# Exploring a minibinder interface through substitutions

The target is a Chitinophaga protein annotated as a phosphopantetheine attachment site, or possibly one domain of it.

Target sequence: MVIPETLESYLLSELRARLPVPQLFTDELIRLNLLYLFSQDDSASLQWVAFIESRFEISIPDHEVDYFFFSSLEHMAAVIIRHSPAVL

Starting minibinder: MSEEEELEEEIEELAEELLEALKGQRDWRREQLKAIREAAEEAKDEEGKRELRELVRNYWEMMKEFNDEIVEMMRELEEKGEELERVVERGR

Backbone model:
Amino acid sequence: MVIPETLESYLLSELRARLPVPQLFTDELIRLNLLYLFSQDDSASLQWVAFIESRFEISIPDHEVDYFFFSSLEHMAAVIIRHSPAVL
Amino acid sequence: MSEEEELEEEIEELAEELLEALKGQRDWRREQLKAIREAAEEAKDEEGKRELRELVRNYWEMMKEFNDEIVEMMRELEEKGEELERVVERGR
């Protein structure tokens, strides 16, 4: 069975489409910590979470949308998976 | 060395430092979460549960310190990239 593109790769593609990502920020840097990208516009994090909840048809508890949710793509993906059995 | 070349070297050095800091944060996080999971499996009495709460609290405090440093380094990298763009636009 061919495994589709990982959730992290999908999220990274959407981040680049939706946020102003500096030219010098490689995919490797972004995967490891997203906080800077979301710090530039106060509304960006709210819009991103709304996109995620709509796209995956989930509701992420407010206490899990925190400083650490945006600290790595790995953690963000793990939160999505925990609340979305259908994504597995 | 030209202004452009000096700035490119500074950017390369900062990007390398940032990547190393990010990899260090990832490795440290993974080690701590493993230790927390093991402690949670062994926490049966109040002393064990107190030790678990201490590990979790220390993890959150240290992750916050890491993240504050990382965000600052990323800000510096973007600022230097913008400076390079201005230097290049001056036609040098």

All structures and binding effects here are computed rather than measured, so they may be mistaken.

## 1. Glu78Leu

Would passing over Glu78Leu mean missing a better binder? No, predicted binding falls sharply.

Glu78, on the binder's second helix, rests against the target's Pro22 and Tyr36 and hydrogen bonds to its Tyr36 and Gln40. Leucine cannot form those bonds, which may explain why this variant has no reliably modelled placement on the target. The starting design remains the running best.

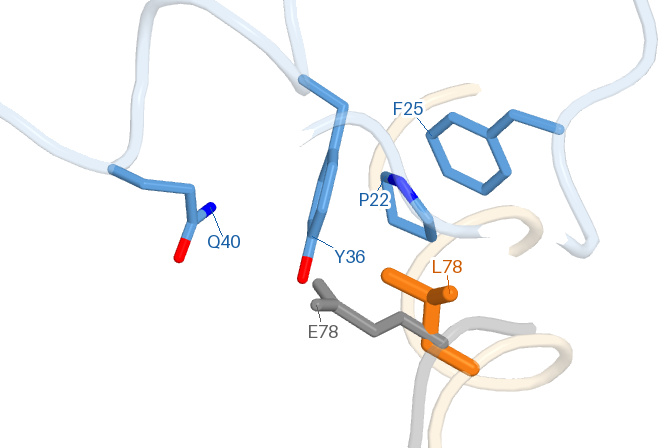
Glu78Leu near target Pro22, Phe25, Tyr36 and Gln40, with the old side chain gray, the new one orange and target residues blue. Each close-up shows one of several predicted models, with close polar atoms joined by dashes; some don't hold up in repeat predictions, and the text doesn't count them.

## 2. Met63Tyr

Does Met63Tyr weaken binding? No, it is predicted to strengthen it.

Met63, on the second helix, only grazes the target's Ser71. Tyrosine hydrogen bonds to that serine and lies against target Tyr67 and Phe68, while binder Arg29 also gains contact with Phe68. An aromatic ring tipped with a hydroxyl seems well suited to a patch where aromatic and polar side chains meet. Tyr63 is carried forward.

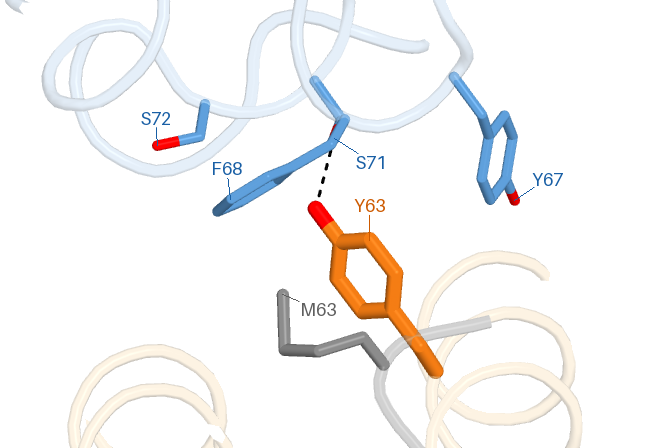
Met63Tyr beside target Tyr67, Phe68, Ser71 and Ser72.

## 3. Gly81Val

Is binding increased, decreased or unchanged by Gly81Val? It is greatly decreased in the prediction.

Gly81, on the second helix, just brushes target Leu24. With valine there, no dependable bound arrangement emerges. Glycine may allow a close approach that a branched side chain obstructs, so the running best keeps it.

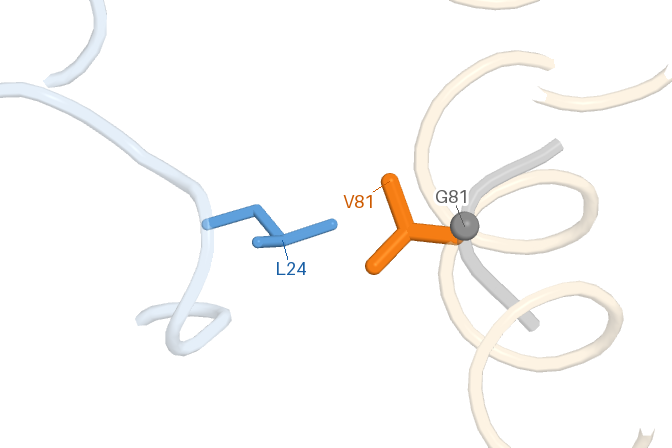
Gly81Val next to target Leu24.

## 4. Leu19Val

Which word fits the Leu19Val variant's binding, stronger or weaker? Weaker, by a wide predicted margin.

Leu19, on the first helix, nestles against target Glu28 and Leu29, whereas the shorter valine scarcely reaches Glu28. Elsewhere, binder Gln25 loses its hydrogen bond to target Asn33, and binder Arg29 and Tyr63 lose their packing against target Phe68. New contacts, from binder Arg29 to target His75 and binder Met74 to target Leu29, apparently cannot make up for the lost reach. Leu19 stays.

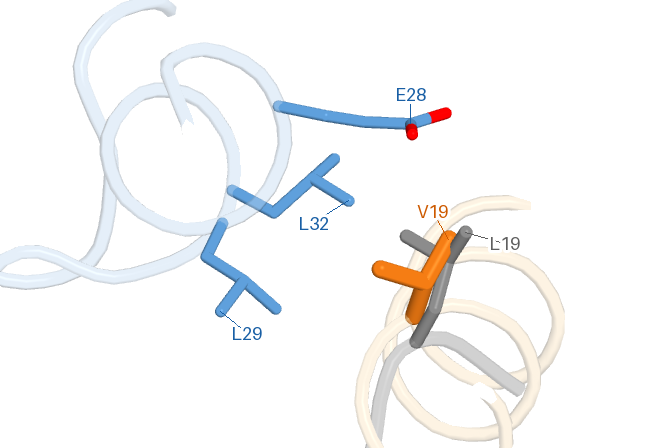
Leu19Val with target Glu28, Leu29 and Leu32.

## 5. Tyr63Gln

How does Tyr63Gln change affinity for the target? It is expected to lower it considerably.

Glutamine only skims target Phe68, giving up tyrosine's packing against target Tyr67 and Phe68 and its bond to Ser71. Target Tyr67 now hydrogen bonds to binder Asp68 instead of binder Asn67, among other shifts. Polarity alone seems insufficient at position 63, and the ring probably matters. Tyr63 is retained.

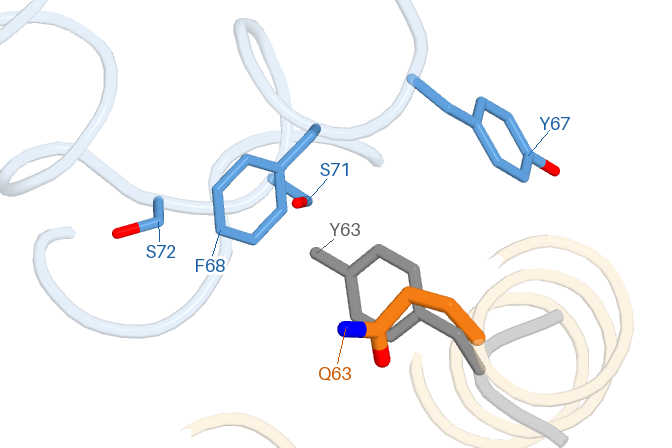
Tyr63Gln beside target Tyr67, Phe68, Ser71 and Ser72.

## 6. Leu18Met

How does Leu18Met compare with the running best? It is predicted to fall far short.

Both side chains reach from the first helix to target Leu29. Elsewhere, binder Arg29 gains contact with target His75, and binder Glu78 loses contact with target Phe25. These changes do not readily explain so large a decline, though methionine's greater flexibility could contribute. Leu18 stays.

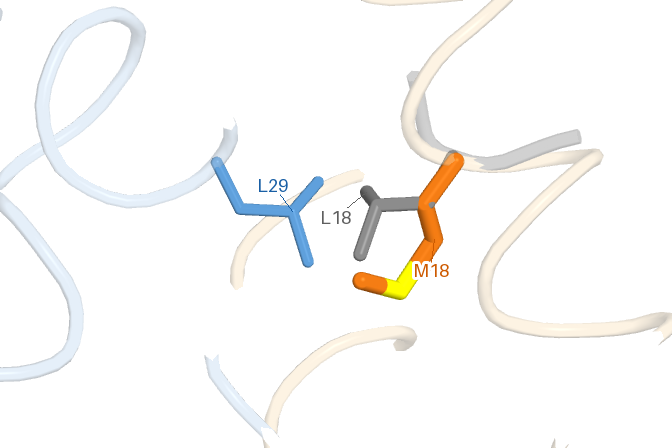
Leu18Met next to target Leu29.

## 7. Gln25Ala

Suppose we leave Gln25Ala off the panel. Do we miss a better binder? No, modelled binding declines.

Gln25, on the first helix, hydrogen bonds to target Asn33. Alanine has no amide and makes no lasting contact with the target. Binder Tyr63 also loses contact with target Tyr67, as does binder Glu78 with target Phe25. The bond may help hold the wider interface in register, and Gln25 is kept.

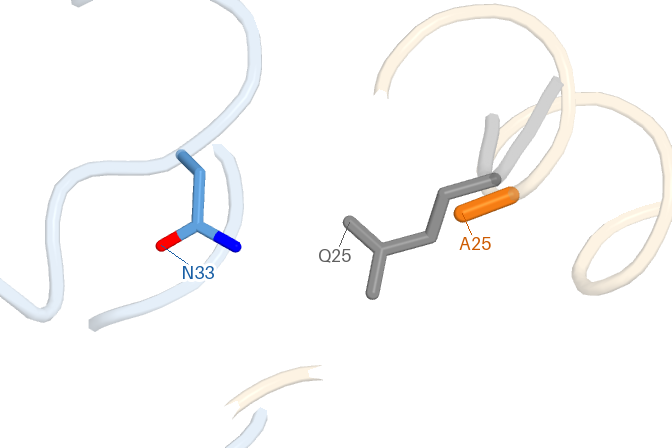
Gln25Ala near target Asn33.

## 8. Met74Phe

Is binding weakened by Met74Phe? No, the prediction is that it grows stronger.

Met74, on the second helix, touches target Phe25 and Tyr36. Phenylalanine keeps these contacts and extends to target Leu29 and Ile30, suggesting that its broad ring fills this hydrophobic patch more completely. The gain comes despite a lost salt bridge between binder Lys23 and target Glu28. Phe74 joins Tyr63 in the running best.

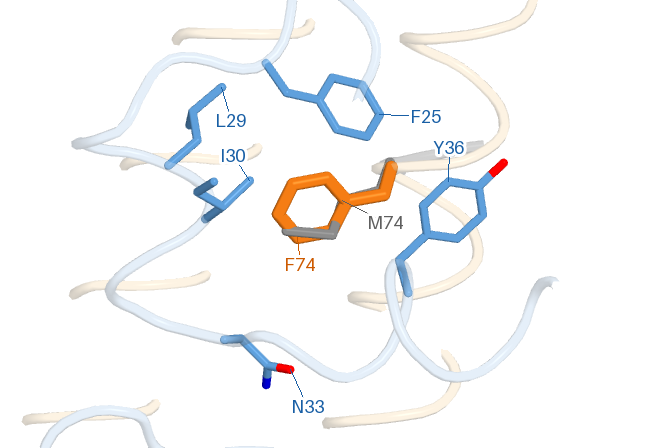
Met74Phe among target Phe25, Leu29, Ile30, Asn33 and Tyr36.

## 9. Ile70His

Would you class binding after Ile70His as increased, decreased or unchanged? Decreased, and the computed drop is large.

Ile70, on the second helix, presses against target Asn33, which histidine hardly touches. Binder Gln25 loses its bond to that asparagine, and binder Phe74 trades contact with target Ile30 for Asn33. A flat, polar ring may fit poorly here, a reminder that even a polar target residue can favor a nonpolar neighbor. Ile70 remains.

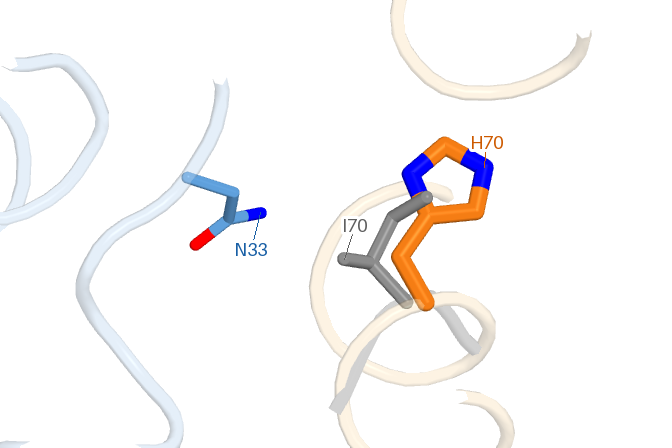
Ile70His beside target Asn33.

## 10. Leu19Gln

Is binding stronger or weaker with Leu19Gln? It is predicted to be weaker.

Glutamine still leans on target Leu29, but replaces leucine's packing against target Glu28 with a hydrogen bond. A new bond need not repay the cost of taking a polar group out of water. Together with the valine variant, this suggests that position 19 needs both reach and hydrophobicity, so leucine stays.

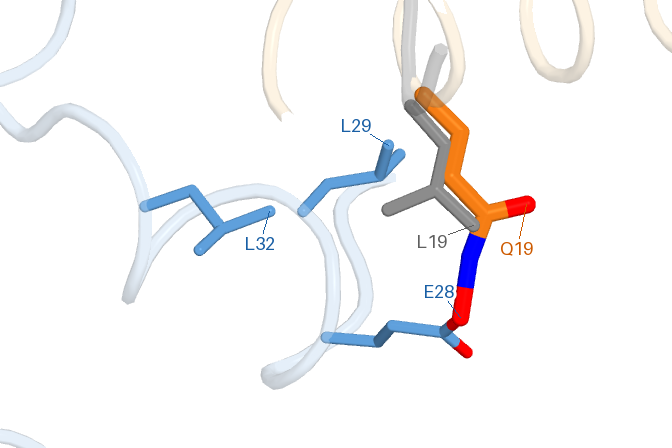
Leu19Gln with target Glu28, Leu29 and Leu32.

## 11. Asn67Gly

What does Asn67Gly do to affinity? It lowers predicted affinity steeply.

In the running best, Asn67 on the second helix hydrogen bonds to the target's Asn33 and Tyr67 and sits against its Leu35 and Tyr67. Glycine removes the side chain and may also loosen the helix. The variant cannot be placed on the target with confidence, and either effect could be responsible. Asn67 is kept.

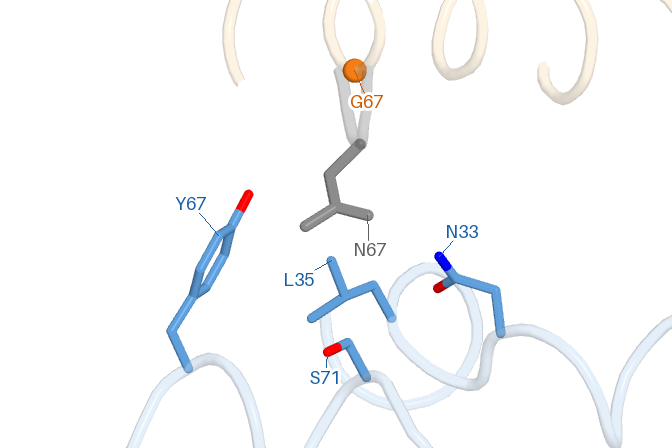
Asn67Gly, overlaid on the earlier design's pose, with target Asn33, Leu35, Tyr67 and Ser71.

## 12. Glu78Asp

How does Glu78Asp fare against the running best? It is expected to roughly match it.

Although shorter, aspartate preserves the packing against target Pro22, Phe25 and Tyr36 and the hydrogen bond to Tyr36. Set beside the leucine variant, this suggests that the carboxylate matters more than the exact length. With no clear gain, Glu78 stays.

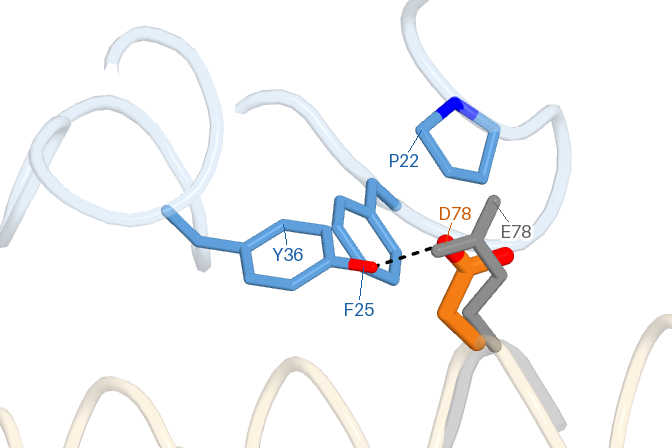
Glu78Asp near target Pro22, Phe25 and Tyr36.

## 13. Tyr59Phe

Would dropping Tyr59Phe cost us a better binder? No, predicted binding is about the same.

Neither ring at this second-helix position makes steady contact with the target, so the hydroxyl presumably contributes little to the interface. The running best keeps Tyr59.

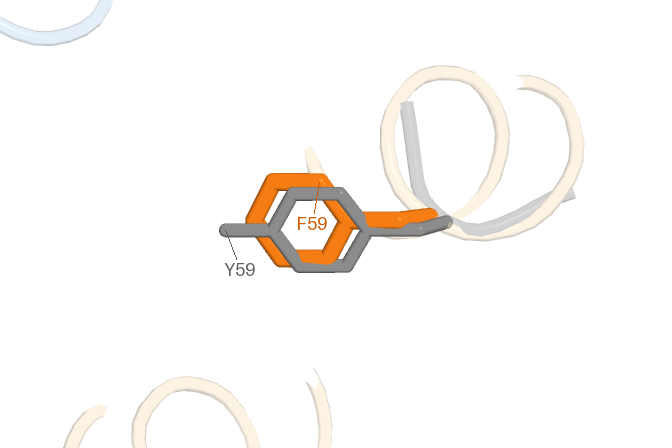
Tyr59Phe, with no target residue close enough to draw.

## 14. Glu89Ala

Does Glu89Ala weaken binding? No, modelled binding looks essentially unaffected.

Position 89 lies near the end of the second helix, where neither glutamate nor alanine engages the target. Its charge appears dispensable, but removing it brings no advantage, and Glu89 remains.

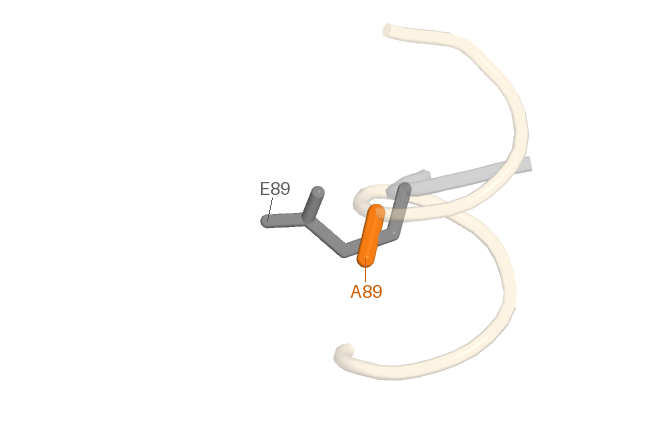
Glu89Ala, with no target residue near enough to show.

## 15. Glu85Asn

Does Glu85Asn leave binding increased, decreased or unchanged? Roughly unchanged, according to the prediction.

One helical turn before position 89, neither the acid nor the amide has a lasting target contact. That probably explains the tolerance, and the substitution is not adopted.

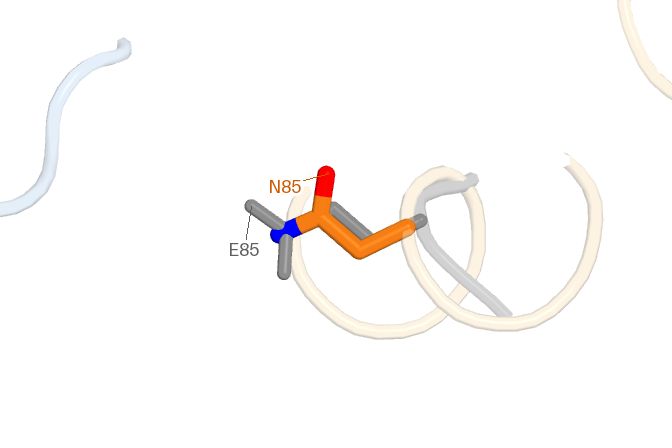
Glu85Asn, with no target residue within drawing range.

## 16. Leu22Thr

Which would you pick for Leu22Thr, stronger binding or weaker? The prediction is much weaker.

From the first helix, Leu22 spans target Leu29, Leu32 and Asn33. Threonine keeps only Leu32. Being smaller and partly polar, it probably leaves much of this surface uncovered. Leu22 is retained.

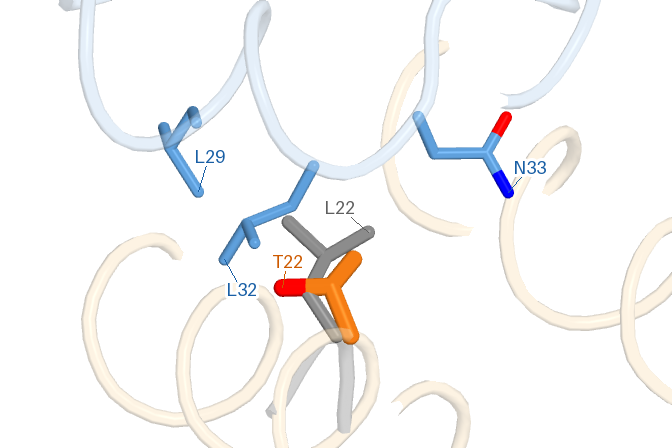
Leu22Thr beside target Leu29, Leu32 and Asn33.

## 17. Asn67Ile

How does affinity respond to Asn67Ile? It is predicted to fall a long way.

Isoleucine still touches target Leu35, but loses the hydrogen bonds to target Asn33 and Tyr67 and the packing against Tyr67. Binder Phe74 also loses target Ile30, although binder Lys23 regains its salt bridge to target Glu28. Since both glycine and isoleucine fare poorly, asparagine's amide is probably what this site favors. Asn67 stays.

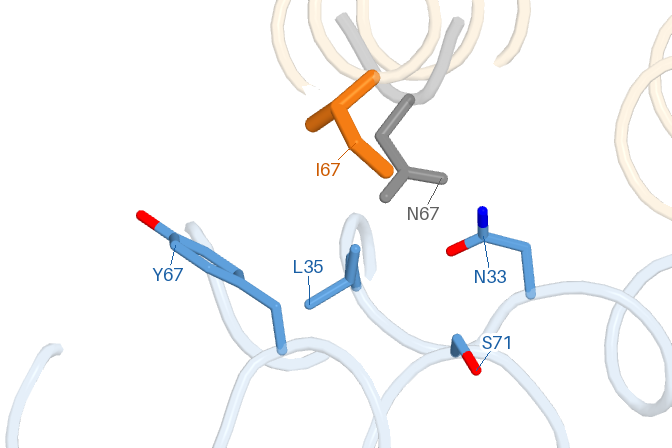
Asn67Ile with target Asn33, Leu35, Tyr67 and Ser71.

## What the target favors

The best design overall carries Met63Tyr and Met74Phe. It is predicted to bind far better than the starting design, and its interface is modelled with confidence.

Final minibinder: MSEEEELEEEIEELAEELLEALKGQRDWRREQLKAIREAAEEAKDEEGKRELRELVRNYWEMYKEFNDEIVEMFRELEEKGEELERVVERGR

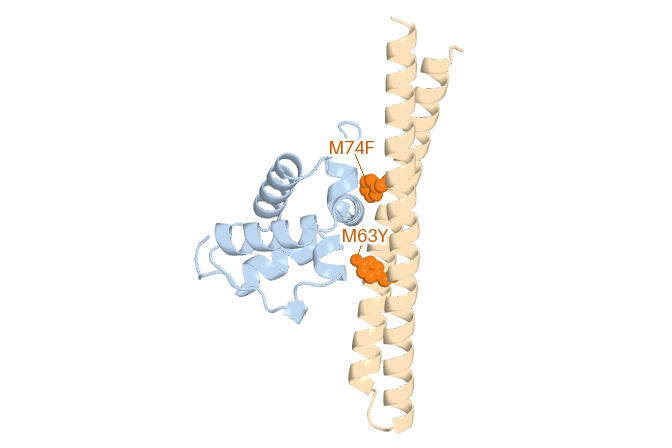
The final complex, with the target pale blue, the binder pale orange and the Met63Tyr and Met74Phe side chains as orange spheres.

On the binder's second helix, the predictions favor tyrosine at 63 to meet target Tyr67, Phe68 and Ser71, and phenylalanine at 74 to cover target Phe25, Leu29, Ile30 and Tyr36. On the first helix, they favor leucines at 18, 19 and 22 around target Leu29. The shorter, more polar or more flexible replacements tried there all lose ground.

Around target Asn33, the preferred binder residues are Gln25 and Asn67 for hydrogen bonding and Ile70 for packing. Binder position 78 accepts glutamate or aspartate as a partner for target Tyr36.

The predictions argue against stripping the polar groups from binder positions 25, 67 and 78, placing histidine at 70, or crowding position 81 with valine. The substitutions tried at 59, 85 and 89, away from the interface, make little difference. What they favor is fuller aromatic packing that preserves the neighboring hydrogen bonds.